Q: The target is a DUF4286 family protein from Legionella: MINQDNIIYEVNVCTHADIADEYYSWLREHTQQMLSFSGFKEVSILKEIKSDVKNLHYFTVHYYVESLHALEQYLSQHAEYMRAQALEKFSGQFTVSRRVFAVVYENRQ

The starting binder is a nanobody, numbered sequentially along its chain: EVQLQASGGGLVQAGGSLRLSCAASGRSSGFLRTAWFRQAPGKEREFVTAIALDGRTTSYTDSVKGRFTISRDNAKNTVYLEMNSLKPEDTAVYYCATDNNPEVDLSGDPSEYKYWGQGTQVTVSS

Structure prediction before any mutation:
Amino acid sequence: MINQDNIIYEVNVCTHADIADEYYSWLREHTQQMLSFSGFKEVSILKEIKSDVKNLHYFTVHYYVESLHALEQYLSQHAEYMRAQALEKFSGQFTVSRRVFAVVYENRQ
Amino acid sequence: EVQLQASGGGLVQAGGSLRLSCAASGRSSGFLRTAWFRQAPGKEREFVTAIALDGRTTSYTDSVKGRFTISRDNAKNTVYLEMNSLKPEDTAVYYCATDNNPEVDLSGDPSEYKYWGQGTQVTVSS
């Protein structure tokens, strides 16, 4: 059974190294805006340790969203506008892919 | 604007190998997803393989799986197609194509690719 609460919305971004610092600075601000949407609780920006691909920078963003319903509301109502911001500034210089996970077990100390 | 130069074609015996290169240049760096298409005389252009900027997401048409390998070197803005175990039916003009779509959905539809290189001829003799 897949729990529709405790959702991770994962956004994977690959950029050219030339713009990676500018992209990261923009991403910090962008992710704060994302937290304003209902049900978006936390965000982590992750960088891959020991990447083998030269001249590329990889970022993974995990948004912790309280429910799949909240994520679906964002996707239907806001995602197009939010995604357009990256295209306006960085068109031709990044790629993106997305996955959605349900957290089925978590133990934090 | 992106300009593509495809090279590395030639004549090779069946069972042989070739390496094609697709080098990108121009003012825009929109070399995001890159595909190889091929066209044999009297046939429609067909999708062969594609790779995303991440260098990890790839797609291959069934007839080349296990024989062809796509890769990229972003320091040189170049995509490579390593072709092994070549067959006479691989004979075609090979075209590289790219666009600036950031989504890593690798399409086999030629109309989705905005920039095209000149072709390079691959001829496989029996």

A: All structures and effects on binding here are computed predictions, not measurements.

Q: Is the E103Q variant, changed in the binder's CDR3 loop, a weaker or stronger partner for the target?

A: Weaker, the prediction suggests. Glutamine keeps roughly the shape of Glu103 but drops its negative charge, so the charge may matter. Neither design has a reliable placement on the target, so contacts cannot confirm that. The starting design stays as the parent, the best so far and the one each variant is built on.

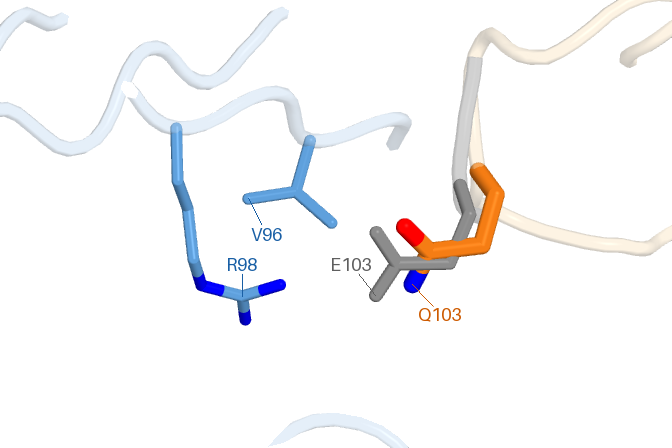
E103Q beside target Val96 and Arg98, with the old side chain gray, the new one orange and target residues blue. These views use one predicted model apiece and draw its polar contacts as dashes; the discussion ignores those that don't recur across predictions.

Q: Is the variant with L53E and D54Y, both in CDR2, a stronger or weaker binder than the parent?

A: Weaker, as modelled. A hydrophobic leucine becomes an acid, and the small acid beside it becomes a bulky aromatic. With the docking uncertain and the swaps made together, neither can be singled out. Both are dropped.

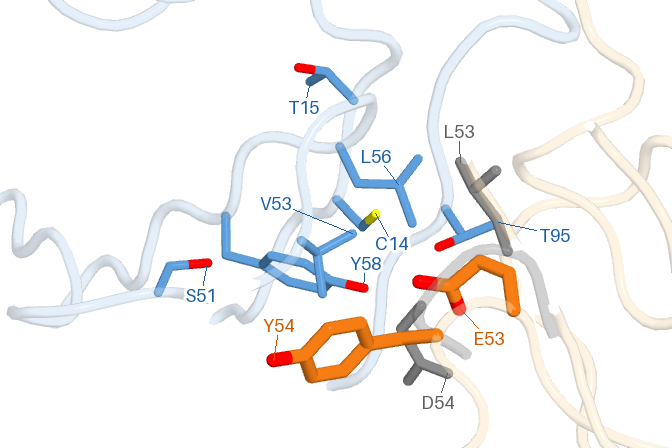
L53E and D54Y, with target residues including Cys14, Val53, Leu56 and Tyr58.

Q: Is binding worse or better with N100D and V104A in CDR3?

A: Neither; predicted binding is about unchanged. One swap adds a negative charge and the other trims a hydrophobic side chain. There is no dependable structure to show whether both are harmless or their effects cancel, and the parent stays.

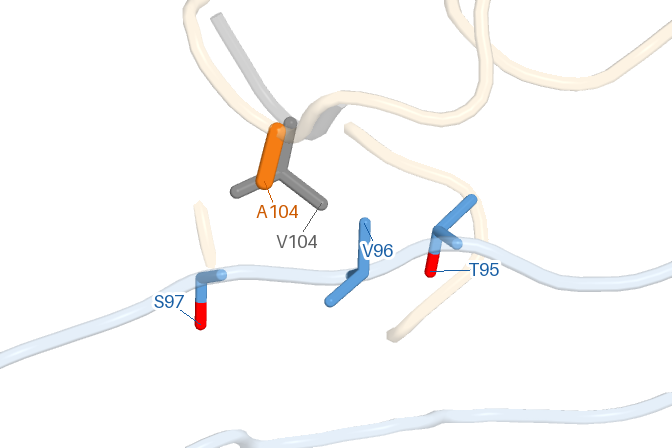
V104A beside target Thr95, Val96 and Ser97.

Q: Does the variant with R56W in CDR2 and P102T in CDR3 outperform the parent?

A: No, they are predicted to perform alike. Trading a positive charge for a large aromatic and a rigid proline for threonine is a substantial change, but a tie between two uncertainly placed binders says little about either position. Neither swap is kept.

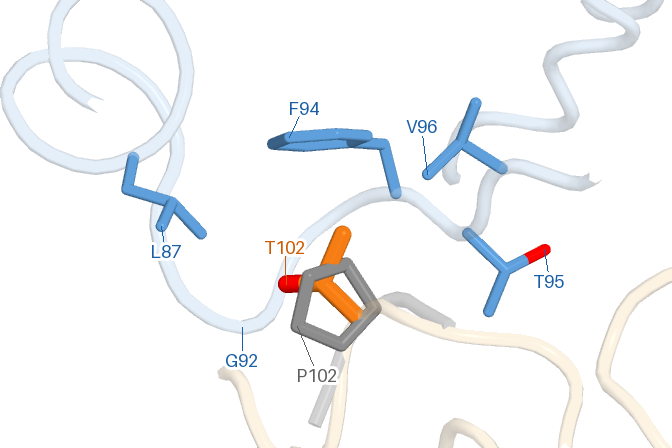
P102T, with target residues including Leu87, Phe94 and Val96.

Q: How does D54F alone alter the interaction between binder and target?

A: The predicted interaction is diminished, so Asp54 stays. Both variants with an aromatic ring here have now fallen behind. That suggests a preference for aspartate's small size or its charge, though the binding geometry is too unsettled to say which.

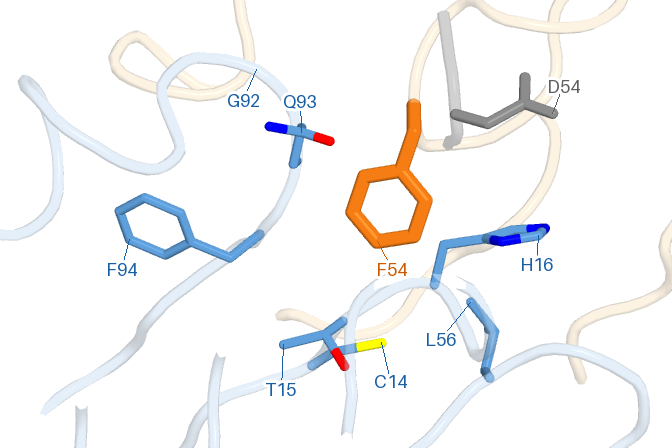
D54F near target Cys14, His16, Leu56 and Phe94, with the old binder laid onto the new pose.

Q: Is the E103G variant a weaker or stronger partner for the target?

A: Weaker, it appears from the model, and the swap is dropped. Glycine removes the side chain and can loosen the loop. There are no trustworthy contacts to read, but glycine and glutamine both lack the charge of Glu103, which points to that as the shared loss.

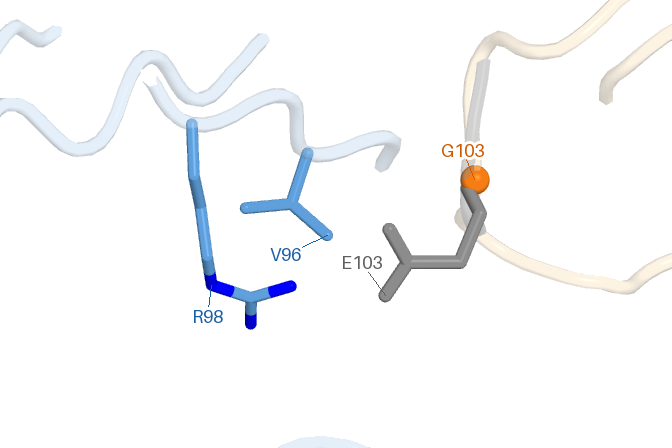
E103G beside target Val96 and Arg98.

Q: With L32V in CDR1 and G108S in CDR3, is the variant a stronger or weaker binder than the parent?

A: Stronger, by prediction, and it becomes the parent with both swaps. The nanobody now takes up a well-defined position on the target. Its Val32 rests against target Gly92, while its Ser108 makes no consistent contact.

The shorter valine may let CDR1 sit close to that target loop, where glycine leaves the backbone exposed. Serine might also help indirectly by making CDR3 less flexible. The swaps come together, so neither can take the credit.

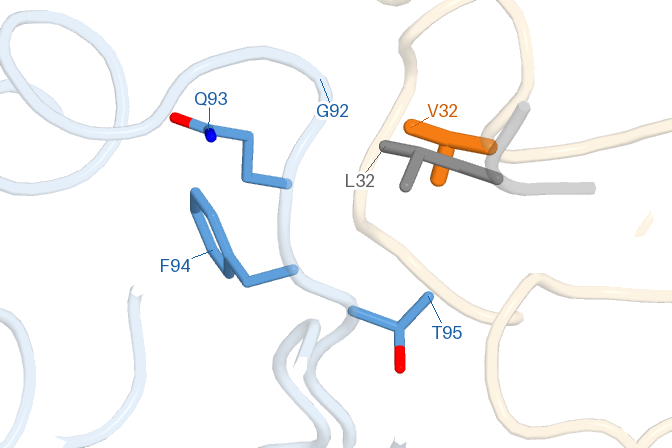
L32V beside target Gly92, Gln93, Phe94 and Thr95.

Q: Is binding worse or better with R56K in CDR2?

A: Worse, as computed. In the parent, binder Arg56 forms a salt bridge with target Glu48 and lies against target Tyr58. With lysine, the complex is no longer clearly defined. Lysine keeps the charge but lacks arginine's flat guanidinium group, which can donate several hydrogen bonds and lie along a ring. Charge alone seems insufficient, and Arg56 stays.

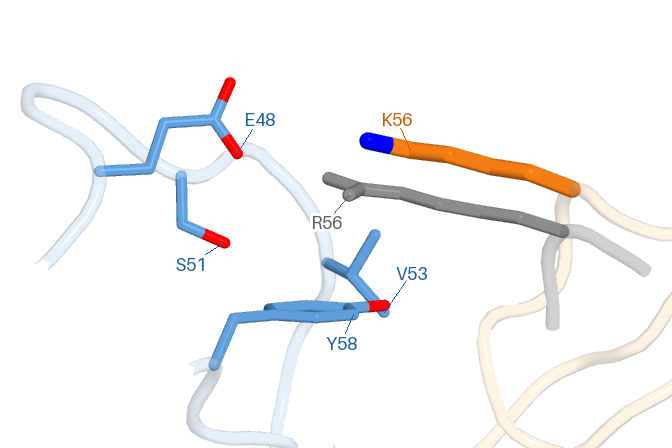
R56K beside target Glu48, Ser51, Val53 and Tyr58.

Q: Does the P102K variant outperform the parent at binding?

A: No, it is predicted to underperform by a wide margin. Binder Pro102 nestles against target Leu87, Phe94 and Val96, and its backbone hydrogen-bonds to that of Val96. The lysine variant has no reliable docking. A long, charged side chain probably suits this hydrophobic patch poorly, and losing the ring may also unsettle CDR3. Proline is retained.

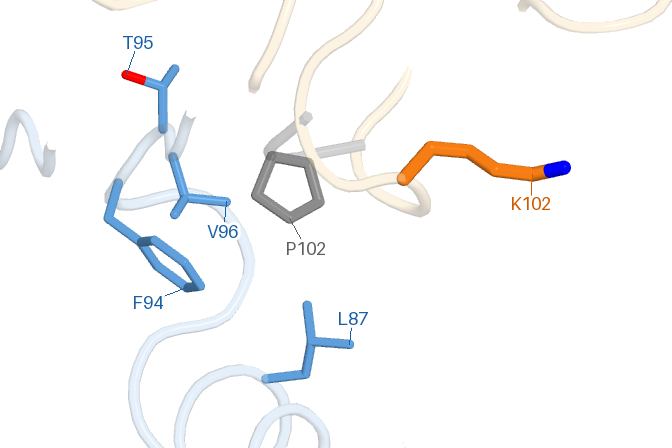
P102K near target Leu87, Phe94, Thr95 and Val96, with the variant laid onto the earlier design's pose.

Q: How does L53Y in CDR2 alter the interaction?

A: The modelled interaction is greatly diminished. Binder Leu53 sits among target His16, Leu56, Phe94 and Thr95, whereas tyrosine leaves the binder's position in doubt. Its larger, rigid ring and polar hydroxyl may not fit the space that leucine fills. The parent keeps Leu53.

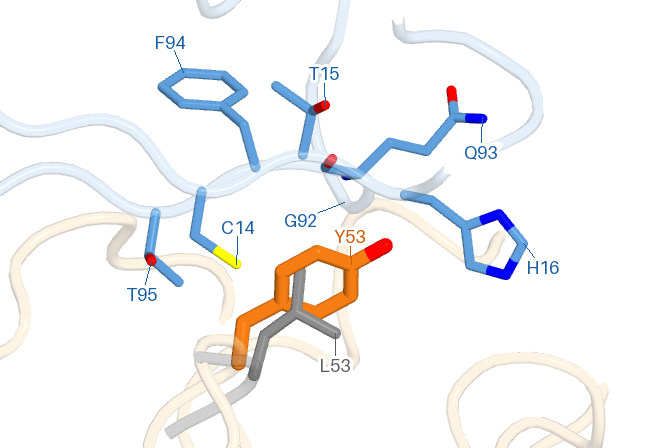
L53Y, with target residues including His16, Gln93, Phe94 and Thr95.

Q: Is the V104L variant, in CDR3, a weaker or stronger partner for the target?

A: Stronger, the prediction indicates, and it is the new parent. Binder Val104 touches Thr95 and Ser97 on a target strand and shares a main-chain hydrogen bond with target Val96. Leucine preserves all of this and also packs against Val96. Its extra reach probably covers the strand better without disturbing the backbone pairing.

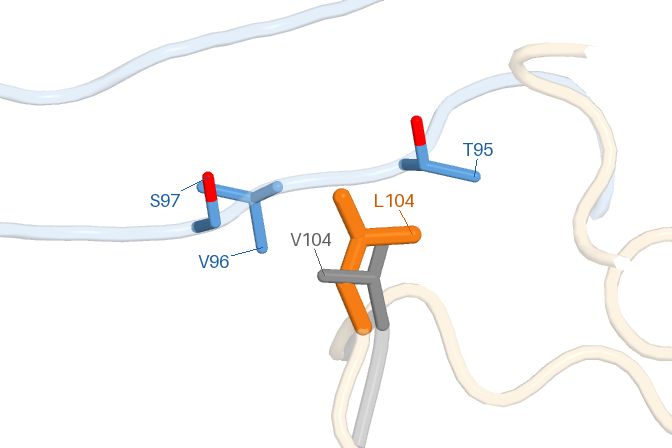
V104L beside target Thr95, Val96 and Ser97.

Q: Is the G55V variant, in CDR2, a stronger or weaker binder than that parent?

A: Stronger, as modelled, so G55V is carried forward. Binder Gly55 has no lasting contact, while valine reaches target Val53 and Leu56. Burying these nonpolar side chains together is a plausible source of the gain.

Other contacts shift too, and may contribute. Binder Asn100 gains a hydrogen bond to target Ser91 and stops touching target Gly92, while binder Leu53 gives up its contact with target Leu56.

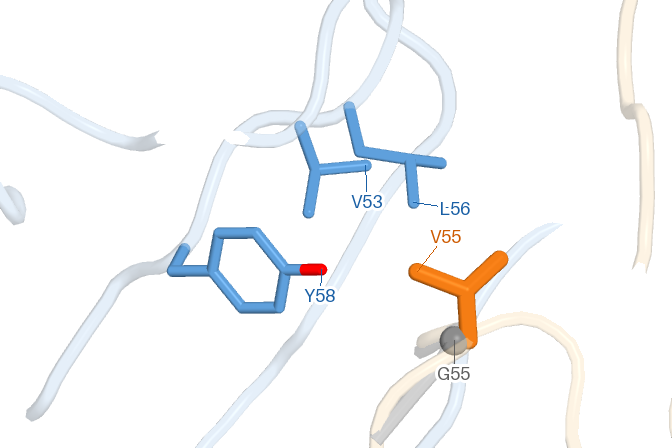
G55V beside target Val53, Leu56 and Tyr58.

Q: Is binding worse or better with L104N?

A: Worse, by prediction. Asparagine holds on to the main-chain hydrogen bond with target Val96 but loses leucine's packing along target Thr95, Val96 and Ser97. Binder Leu53 regains contact with target Leu56, evidently without making up the difference. Asparagine is close to leucine in size but polar, so nonpolar packing appears to matter here. Leu104 stays.

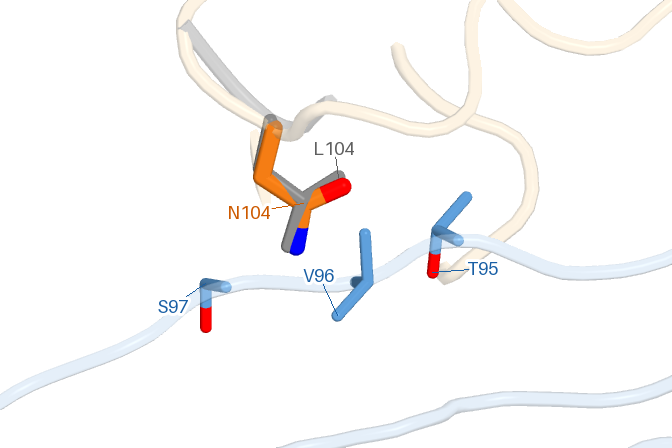
L104N beside target Thr95, Val96 and Ser97.

Q: Does the D54I variant outperform the parent?

A: No, its computed binding is far poorer. Binder Asp54 lies against target Cys14 and makes a backbone hydrogen bond to target Tyr58. With isoleucine, no clear binding arrangement emerges. Like the earlier phenylalanine and tyrosine, it is bulkier than aspartate and uncharged. A small polar residue may help CDR2 hold its shape, though the contacts do not establish that. Asp54 is kept.

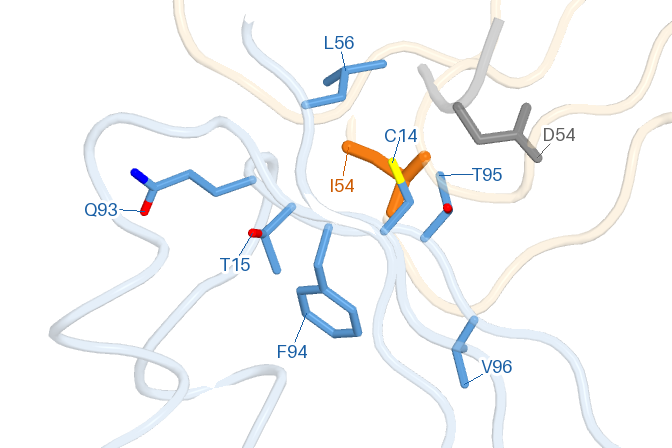
D54I near target Cys14, Thr15, Leu56 and Phe94, with the variant laid onto the earlier design's pose.

Q: How do S29G in CDR1 and L104F in CDR3 together alter the interaction?

A: The predicted interaction is sharply diminished, and neither swap is kept. Binder Ser29 only grazes target Ser91 and Gly92, and glycine there brushes just Gly92. Binder Phe104 retains the main-chain bond to target Val96 and the packing against Val96 and Ser97, but loses Thr95.

These modest changes do not explain so large a drop. The ring may fit the strand less well, or glycine may loosen CDR1, and this variant cannot separate the two.

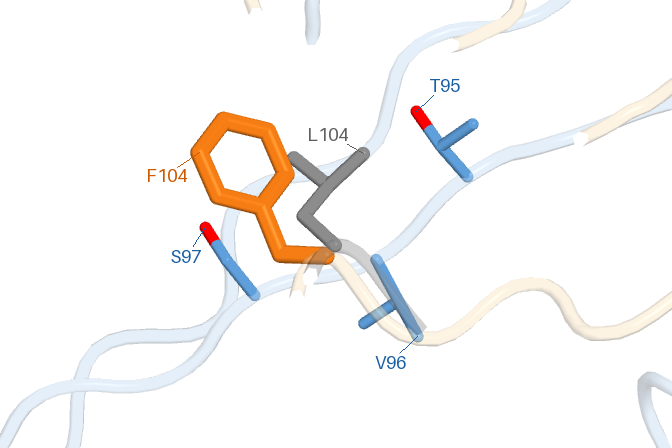
L104F beside target Thr95, Val96 and Ser97.

Q: Is the R56E variant a weaker or stronger partner for the target?

A: Much weaker, it appears from the model. In this parent, binder Arg56 forms salt bridges with target Glu48 and Asp52 and leans on target Tyr58. With glutamate, the nanobody cannot be placed with any certainty. A negative charge facing those acids would probably turn attraction into repulsion, which fits a larger loss than with lysine. The swap is dropped.

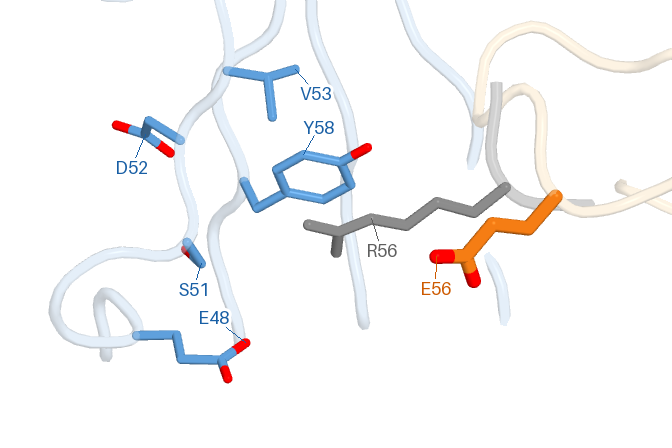
R56E, with target residues including Glu48, Asp52 and Tyr58.

Q: Which design is best overall?

A: The one carrying L32V, G55V, V104L and G108S. It is predicted to bind far better than the starting nanobody, and its interface is modelled with confidence.

Its sequence is: EVQLQASGGGLVQAGGSLRLSCAASGRSSGFVRTAWFRQAPGKEREFVTAIALDVRTTSYTDSVKGRFTISRDNAKNTVYLEMNSLKPEDTAVYYCATDNNPELDLSSDPSEYKYWGQGTQVTVSS

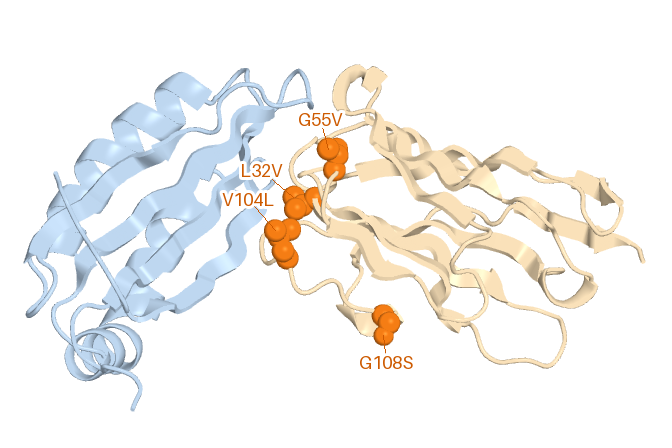
The whole final complex, with the target pale blue, the binder pale orange and side chains that differ from the start as orange spheres.

Q: What does this target want from a binder?

A: The predictions favor an interface carried mainly by CDR3 and CDR2. In CDR3, Pro102 and Leu104 both pair with the backbone of target Val96. Proline suits the hydrophobic patch of target Leu87, Phe94 and Val96, and leucine suits the strand from Thr95 to Ser97. Binder Glu103 forms a salt bridge with target Arg98, which may explain the early losses on removing its charge. Binder Asn100 adds a hydrogen bond to target Ser91.

In CDR2, they favor leucine at 53, which ends up against target His16 and Gln93, and the small aspartate at 54, beside target Cys14 and Tyr58. A compact hydrophobic residue at 55 meets target Val53 and Leu56, and arginine at 56 pairs with target Glu48 and Asp52. Elsewhere, binder Val32 touches target Gly92, and framework Asn74 touches target His16. Val32 is best kept together with Ser108, since their effects are never separated.

On the binder, the predictions argue against tyrosine at 53, bulky uncharged residues at 54, lysine or especially glutamate at 56, lysine at 102, loss of the acid at 103 and polar asparagine at 104. Phenylalanine at 104 and glycine at 29 are disfavored as a pair. What they favor is adding modest aliphatic packing while leaving the salt bridges and backbone pairing in place.